The target is a bacterial HAD family phosphatase.

Target sequence: MTAISFVYFDVGGVAIKDFSDTNQWERTLDYLGIPRSLQSEVNKIFKEKDDAMCEGKFHLDEYIPLLNHRLNLAIPNGTLLQEYVIDNFAVNKGIHELIAETKRKVKVGLLTDMYKDMFNDILKKGLLPPTNWDVIIDSSVVGVRKPYEEIYKIAEEMAGVKPEEILFIDNKQKNLDPAVKRGWQTHRYDSSNYRLANQLLAEFLQNNIYKSSQTS

Starting binder sequence: MSREEREKRFREALEAFKESSEASREAIVEVLEAMEAGFLGEESEESAKKVMEEKLRKLSKEELRKVARQIASVLGPWSEDFKEVQRLIARLLL

Predicted structure:
């Protein structure tokens, strides 16, 4: 197996605790006052715009007038939906030490899908560890998202190492599959249980990155 | 961040890169000078972007990677100025 020399971390459901594998999105729709009978239709509308949002074309708050128009709702147009969503994210404290130790051994970067301005808002909230990232690939900045091939091509070029030297850590298999096809190494992170996921990730990093350094 | 603070950061970044020993120093200085000219109103933003793109287009992929990393290390990866450079580089890599 080729030694890992660059690690890409996902942000949501990996570097931070987002809504992945929770009911917090449903609770957000409840907070907006959206009747339960309409929530399936709201989710369809979100899905229609998700690529545009992750490409940086559409701020999450702009969704409010769209919902009001499409579904004849009366959610206040000044609603700060993105702020509310980010206020409900949490620090993944258990991964901070793993990221720091990895950075001491190899280069580290972020490969993340973000809505317009969301990454900066996450930083202002203090949710990410204070790491000096070697590369940040933000879908809303580069204009393409996971799992489309183009974002992996950009990430690979920016990493500047051979594909087989890249480890990608993500909580969604659909995002890992294109990385596998490019010859990257991957680790599936289970955001339904952060404590166990961090333990398994620590064991993986110990065996595949940290032990290699100790033999010298 | 205020306009004045951004202008100050551009100037500090430019001076730091002029003093660096990085292999991509000249390319970084040229990109930052094009940004500064647009930022100070000496060139339109559209003209400054075209000059930046012309200079970036001449770089190898390795040089583009180094420029992006060096700009991020000085200006911060979250600054609006870095995002614009990253967008240009992303288009050139595709």
């Amino acid at each position: 197996m080729t030694a890992i020399s660059f690690v890409y971390f996902d942000v949501g459901g990996v570097a931070i605790k987002d809504f992945s594998d929770t009911n917090q999105w449903e609770r957000t729709l409840d907070y907006l006052g959206i009747p339960r009978s309409l929530q399936s239709e709201v989710n369809k509308i979100f899905k229609e715009k998700d690529d545009a949002m992750c490409e940086g074309k559409f701020h999450l708050d702009e969704y409010i007038p769209l919902l009001n128009h499409r579904l004849n709702l009366a959610i206040p147009n000044g609603t700060l939906l993105q702020e509310y969503v980010i206020d409900n994210f949490a620090v993944n404290k258990g991964i901070h030490e793993l990221i720091a130790e990895t950075k001491r051994k190899v280069k580290v970067g972020l490969l993340t899908d973000m809505y317009k301005d969301m990454f900066n808002d996450i930083l202002k909230k203090g949710l990410l560890p204070p790491t000096n990232w070697d590369v940040i690939i933000d879908s809303s900045v580069v204009g393409v998202r996971k799992p489309y091939e183009e974002i992996y091509k950009i990430a690979e070029e920016m990493a500047g190492v051979k594909p087989e030297e890249i480890l990608f850590i993500d909580n969604k298999q659909k995002n890992l599959d294109p990385a596998v096809k490019r010859g990257w190494q991957t680790h599936r992170y289970d955001s339904s249980n952060y404590r166990l996921a961090n333990q398994l990730l620590a064991e993986f990093l110990q065996n595949n990155i940290y032990k290699s350094s100790q033999t010298s | 961040m205020s306009r004045e603070e951004r202008e100050k950061r551009f100037r500090e970044a430019l001076e730091a890169f002029k003093e660096s020993s990085e292999a991509s120093r000249e390319a970084i200085v040229e990109v930052l000078e094009a940004m500064e000219a647009g930022f100070l109103g000496e060139e339109s933003e559209e003209s400054a972007k075209k000059v930046m793109e012309e200079k970036l287009r001449k770089l190898s992929k390795e040089e583009l990677r180094k420029v992006a990393r060096q700009i991020a290390s000085v200006l911060g990866p979250w600054s609006e100025d870095f995002k614009e450079v990253q967008r240009l580089i992303a288009r050139l890599l595709l």

Every structure and effect described here is computed by prediction rather than measured.

The first round mutates binder Arg65 to Lys, in helix 4. The starting design has no reliably modelled placement on the target, so the arginine has no known partners. Of the two, the starting design is the better predicted binder. The variant is no easier to place, leaving the difference unexplained.

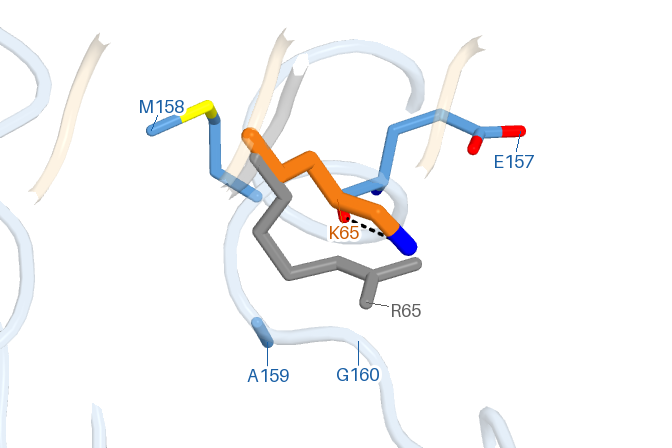
Arg65 to Lys near target Glu157, Met158 and Gly160, with the old side chain gray, the new one orange and target residues blue. Here and below, any dashes link polar atoms that lie close in one sampled model; the text follows the consensus of the predictions, so the two can differ.

Round two mutates binder Ala90 to Gly, in helix 5, again with no contacts to assign. The predicted grip on the target loosens. The variant's position stays uncertain, though glycine's general tendency to destabilize helices may contribute.

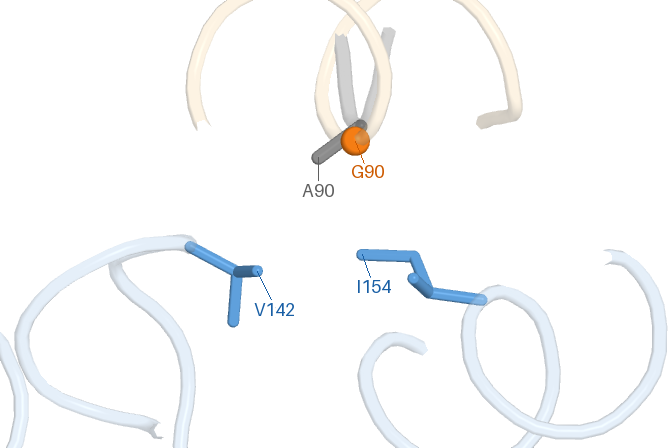
Ala90 to Gly, with target Val142 and Ile154.

Round three pairs Ala68 to Val, in the binder's helix 4, with Leu94 to Tyr, at its C-terminus. Neither original residue has established contacts. The model estimates that the pair diminishes binding. Both side chains grow, but no trustworthy complex emerges to show whether either is in the way.

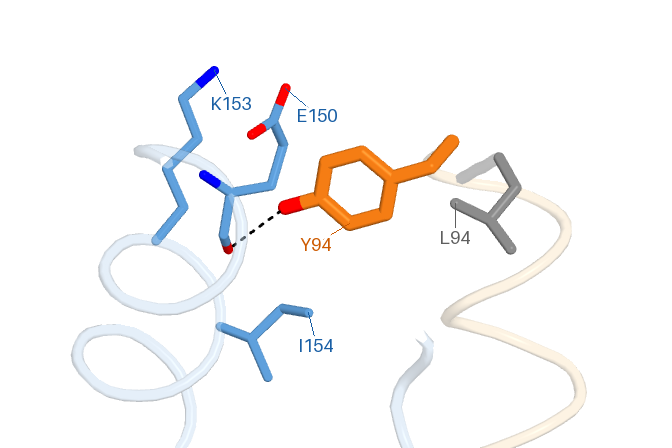
Leu94 to Tyr, with target Glu150, Lys153 and Ile154, and the old binder overlaid on the new pose.

Round four mutates the same binder residue alone, Leu94 to Val. Benchmarked against the starting design, the variant ranks lower for predicted binding. Valine is hydrophobic too, so its shorter reach or different branching may matter, but the docking remains too uncertain to say.

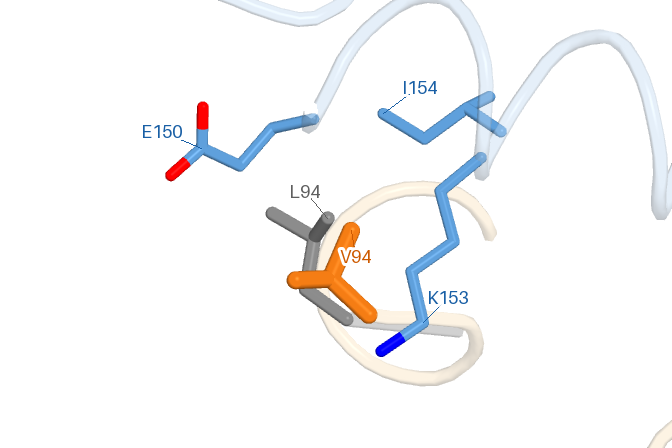
Leu94 to Val, with target Glu150, Lys153 and Ile154.

Round five mutates binder Trp78 to Glu, in the loop between helices 4 and 5, where the tryptophan's partners are unknown. Predicted binding improves, and the variant becomes the working design. The complex can now be modelled with confidence, and the backbone of Glu78 hydrogen-bonds to target Asn120. Since that bond does not use the carboxylate, the benefit may come from removing a bulky ring and letting the loop settle.

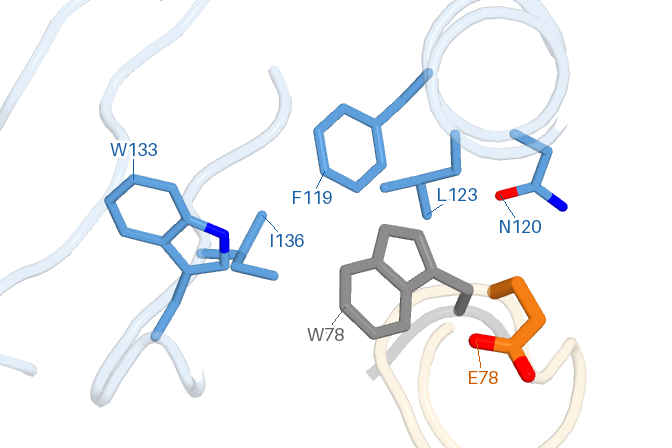
Trp78 to Glu, with target Phe119, Asn120 and Leu123.

Round six combines binder Arg65 to Lys with Leu94 to Phe. In the working design, Arg65 lies against target Met158 and Gly160, while Leu94 rests on target Glu150 and Ile154 and hydrogen-bonds through its backbone to target Lys153. The new sequence is predicted to bind far more loosely. Its placement becomes unreliable. Lysine lacks arginine's flat guanidinium group and phenylalanine is bulkier than leucine, so either could spoil the fit.

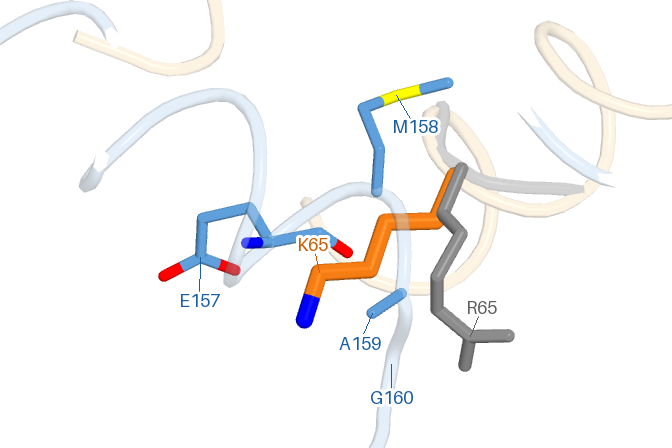
Arg65 to Lys, with target Glu157, Met158 and Gly160, and the variant overlaid on the earlier pose.

Round seven introduces Ala68 to Lys and Pro77 to Lys in the binder. Ala68 only grazes target Met158, and Pro77, in the loop, sits against target Leu123 and Ile136. The working design is by far the better predicted binder of the two. The variant has no dependable docking. Both mutations put long, charged side chains beside hydrophobic surface, and losing proline may also relax the loop, but their effects cannot be separated.

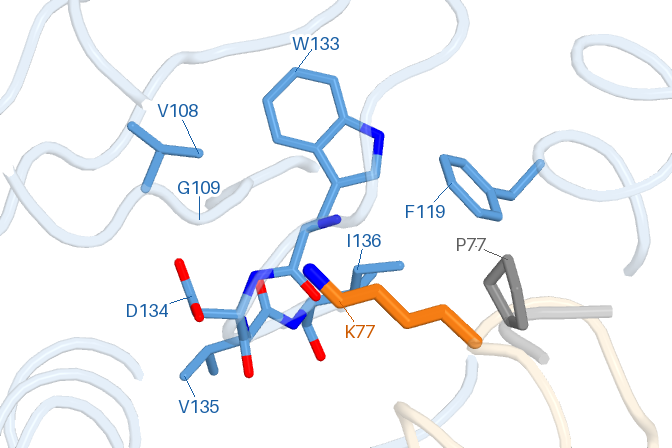
Pro77 to Lys, with target Phe119, Trp133 and Ile136, and the variant overlaid on the earlier pose.

Round eight mutates binder Leu94 to Ser, replacing the side chain that rests on target Glu150 and Ile154. The modelled grip loosens sharply. The binder no longer finds a definite position. Serine could still offer a backbone hydrogen bond, so the likelier loss is leucine's nonpolar bulk, consistent with the poorer showing of the shorter valine.

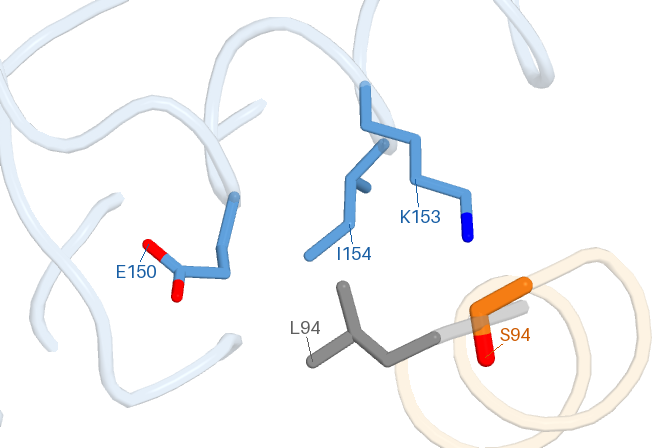
Leu94 to Ser, with target Glu150, Lys153 and Ile154.

Round nine mutates binder Leu93 to Gly, at the end of helix 5, where the leucine lies against target Glu157 and Met158. The model estimates that this greatly diminishes binding. No clear arrangement of the complex survives. Glycine removes all the side-chain packing and may also fray the helix end.

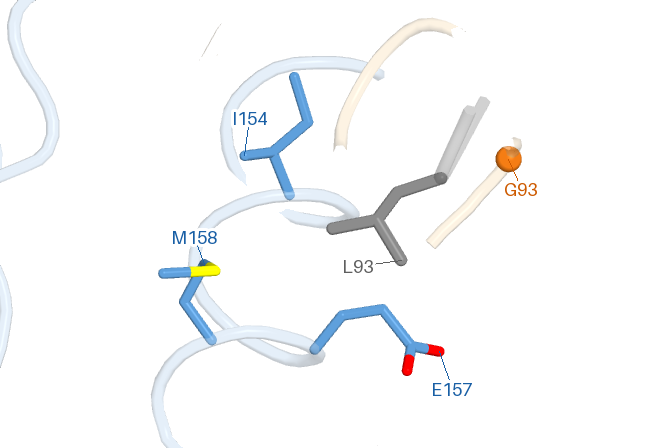
Leu93 to Gly, with target Ile154, Glu157 and Met158.

Round ten mutates binder Gln86 to Met, in helix 5. The glutamine hydrogen-bonds to the backbone of target Ile136 and touches target Val141. Against the working design, the variant ranks far higher for predicted binding and replaces it. Met86 now packs against target Met158, as does binder Ile89. Binder Arg69 gains a salt bridge with target Asp134 while nearing the like-charged target Lys103, and binder Leu94 loses its backbone bond. A nonpolar side chain probably suits this hydrophobic patch better than an amide, even at the cost of a hydrogen bond.

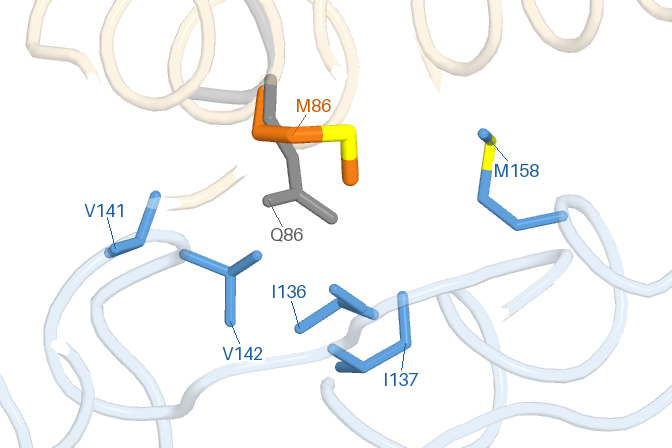
Gln86 to Met, with target Ile136, Val141 and Met158.

Round eleven pairs Leu14 to Ile, in the binder's helix 1, with Ala72 to Gln, in helix 4. Neither original residue keeps consistent contact with the target. Binding probably improves, according to the prediction, and both mutations enter the working design. Gln72 reaches the backbone of target Trp133 with a hydrogen bond, while Ile14 stays off the interface. Binder Glu78 and Ile89 lose packing against target Asn120 and Met158, respectively. The new bond is a plausible cause, but neither mutation is tested alone.

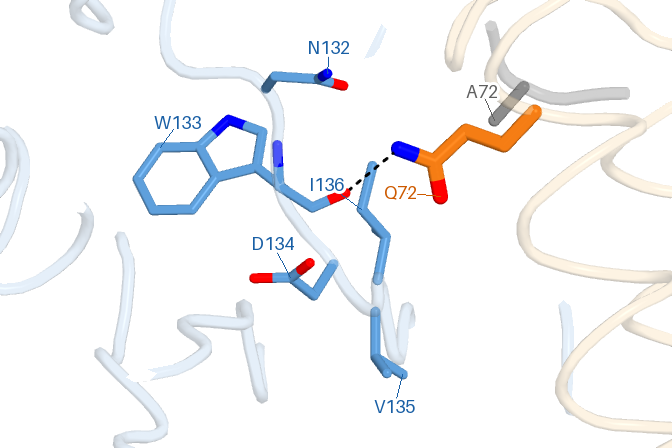
Ala72 to Gln, with target Asn132, Trp133 and Asp134.

Round twelve mutates binder Leu93 to Asp. The leucine covers target Glu157 and Met158, and its backbone now hydrogen-bonds to target Lys153. The sequence containing Asp93 is expected to bind much more loosely. The backbone bond remains, but the side chain moves to target Lys153 and Ile154 and brings a negative charge close to Glu157. As with glycine, losing the leucine's hydrophobic packing seems costly, and repulsion probably adds to it here.

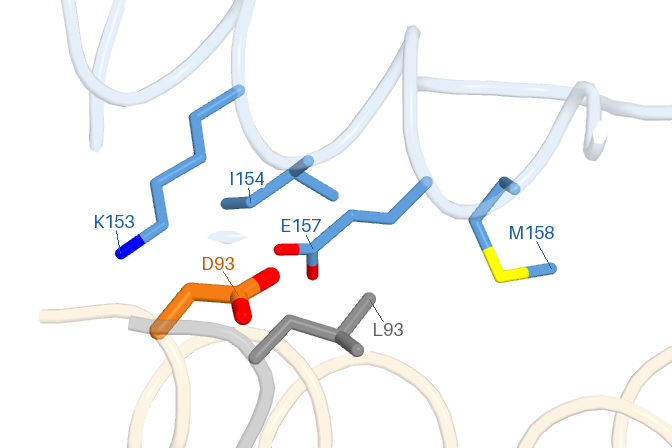
Leu93 to Asp, with target Lys153, Ile154, Glu157 and Met158.

Round thirteen mutates binder Lys83 to Val, in helix 5. The lysine hydrogen-bonds to target Asn120 and leans on target Val141. Between the two, the model prefers the working design as a binder. Valine keeps the Val141 contact but cannot make the hydrogen bond. Despite some new contacts nearby, binder Arg65, Arg69 and Glu78 each lose a polar link to the target. The position seems to need a polar tip as well as a nonpolar stem.

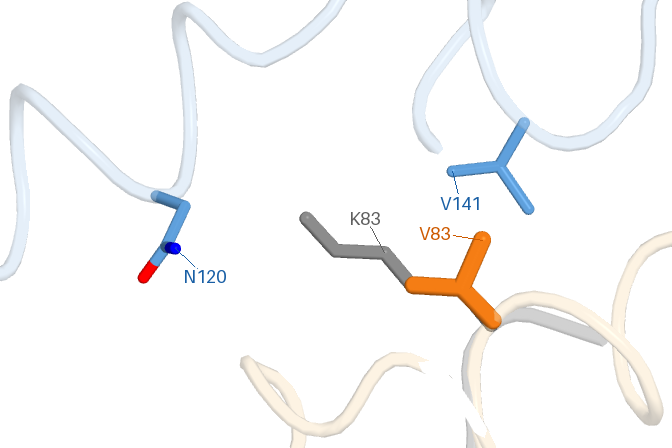
Lys83 to Val, with target Asn120 and Val141.

Round fourteen mutates binder Ala68 to Ser, where the alanine just brushes target Met158. The predicted grip neither tightens nor loosens appreciably, and the working design keeps alanine. Serine makes the same marginal contact. Binder Pro77 gains packing on target Leu123, while binder Arg69 loses a hydrogen bond to target Asn132. So light a contact apparently tolerates either small residue.

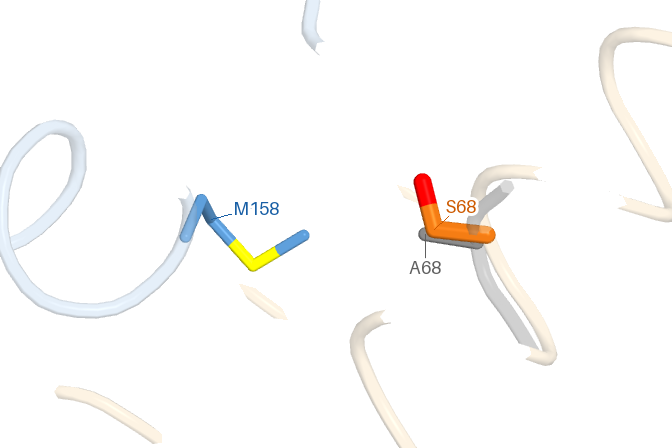
Ala68 to Ser, with target Met158.

Round fifteen mutates binder Met86 to Leu, replacing the side chain that meets target Met158. The model estimates little change in binding, and methionine stays. Leu86 packs against target Val141 instead, and binder Arg87 and Leu94 gain hydrogen bonds to target Val141 and Lys153, respectively. This suggests that the advantage over glutamine lies in hydrophobic character more than in the particular contact with Met158.

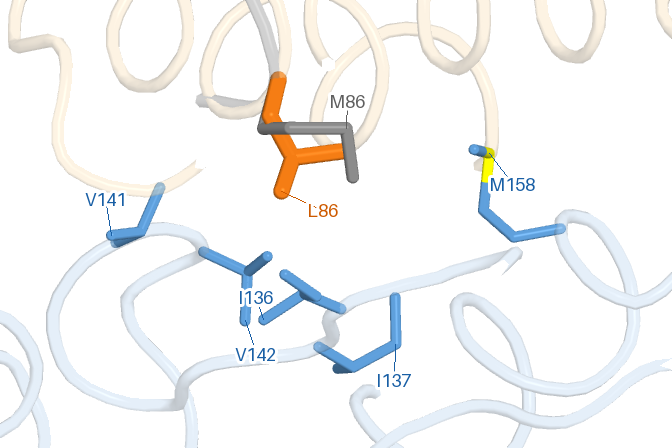
Met86 to Leu, with target Ile136, Val141 and Met158.

Round sixteen combines binder Arg65 to Lys with Lys83 to Ile. Arg65 hydrogen-bonds to the backbone of target Glu157 and lies over target Met158 and Gly160, while Lys83 engages target Asn120 and Val141. Benchmarked against the working design, the variant ranks far lower for predicted binding. The binder shifts, and both hydrogen bonds vanish, leaving Lys65 merely touching Glu157 and Ile83 touching Val141. Binder Lys61 and Arg69 also lose contacts. Both mutations may contribute, since Lys65 and a nonpolar residue at 83 each fare worse in earlier single changes.

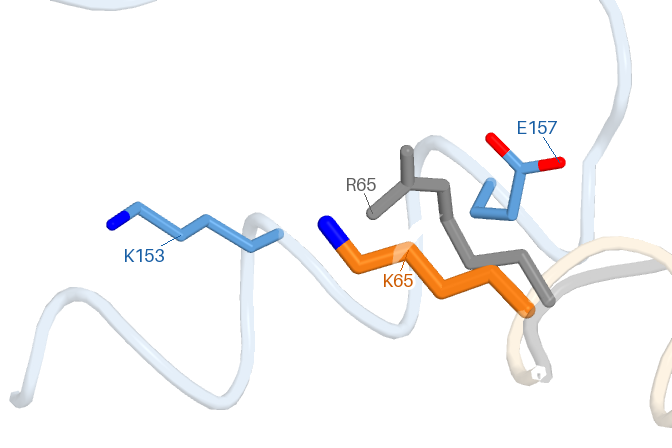
Arg65 to Lys, with target Lys153 and Glu157, and the old binder overlaid on the new pose.

Round seventeen introduces binder Arg87 to Ala and Leu94 to Asp. Arg87, in helix 5, scarcely reaches target Val141, whereas Leu94 sits on target Glu150 and Ile154. Predicted binding deteriorates greatly. Ala87 keeps the faint contact, but Asp94 has no lasting hold on the target. A carboxylate should be poorly suited to an acidic and a hydrophobic neighbour, making Asp94 the likelier cause, although the pairing leaves this unproven.

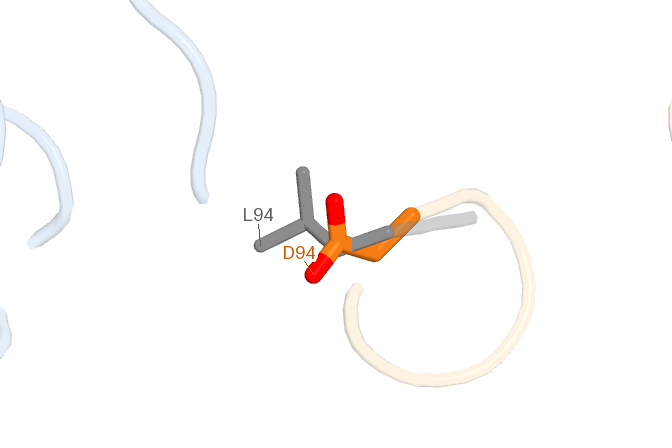
Leu94 to Asp, with the old binder overlaid on the new pose and no target residue near enough to draw.

Round eighteen mutates binder Lys83 to Arg, at the position that contacts target Asn120 and Val141. The sequence is predicted to bind about as tightly as the working design, which keeps lysine. Arg83 retains the Val141 packing and trades the hydrogen bond for a salt bridge with target Asp138. Either long, basic residue can apparently find a polar partner here, which valine and isoleucine cannot.

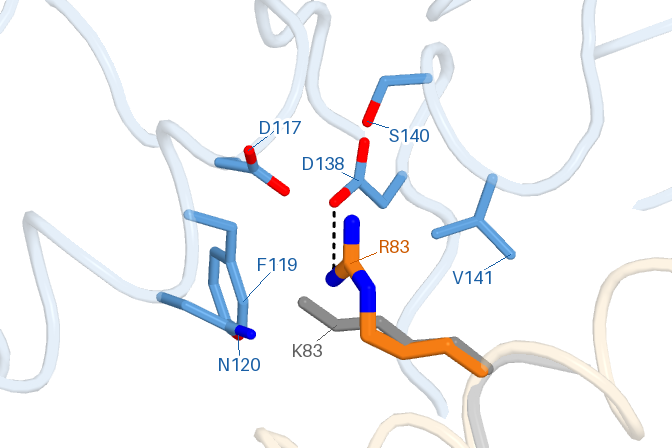
Lys83 to Arg, with target Asn120, Asp138 and Val141.

The best design overall is the one from round eleven, carrying Leu14 to Ile, Ala72 to Gln, Trp78 to Glu and Gln86 to Met. It is predicted to bind far better than the starting design, and its interface is modelled with confidence.

Final binder sequence: MSREEREKRFREAIEAFKESSEASREAIVEVLEAMEAGFLGEESEESAKKVMEEKLRKLSKEELRKVARQIQSVLGPESEDFKEVMRLIARLLL

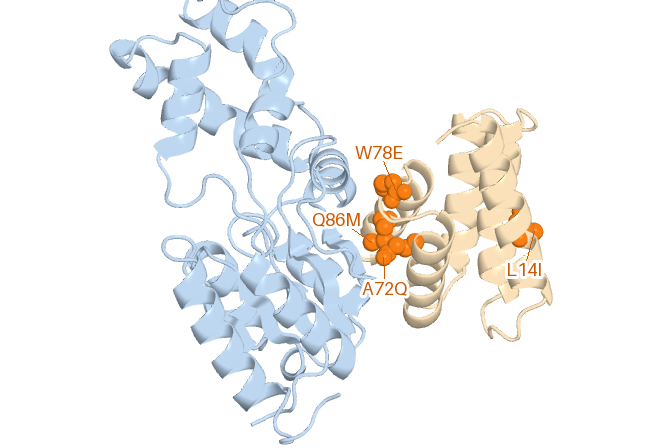
The whole final complex, with the target pale blue, the binder pale orange and side chains that differ from the start as orange spheres.

The predictions favor a binder that lays nonpolar side chains over target Val141, Val142, Ile154 and Met158. That means methionine or leucine at binder position 86, alanine over glycine at 90, and leucine at both 93 and 94. In the binder's loop, Pro77 rests on target Ile136, and glutamate is preferred to tryptophan at 78.

Around this patch, the favored binder places long polar side chains. Its Arg65 and Gln72 hydrogen-bond to the target backbone at Glu157 and Trp133. Its Lys61 and Arg69, neither mutated here, form salt bridges with target Glu157 and Asp134. Lysine or arginine at 83 supplies both packing and a polar link, and alanine or serine serves at 68.

The predictions disfavor shrinking the binder's two terminal leucines or making them polar, particularly acidic near target Glu150 and Glu157. They also disfavor lysine at binder position 65 and a purely hydrophobic residue at 83. Aromatic residues at 94, larger residues at 68 and lysine at 77 are suspect too, though each appears only alongside another mutation.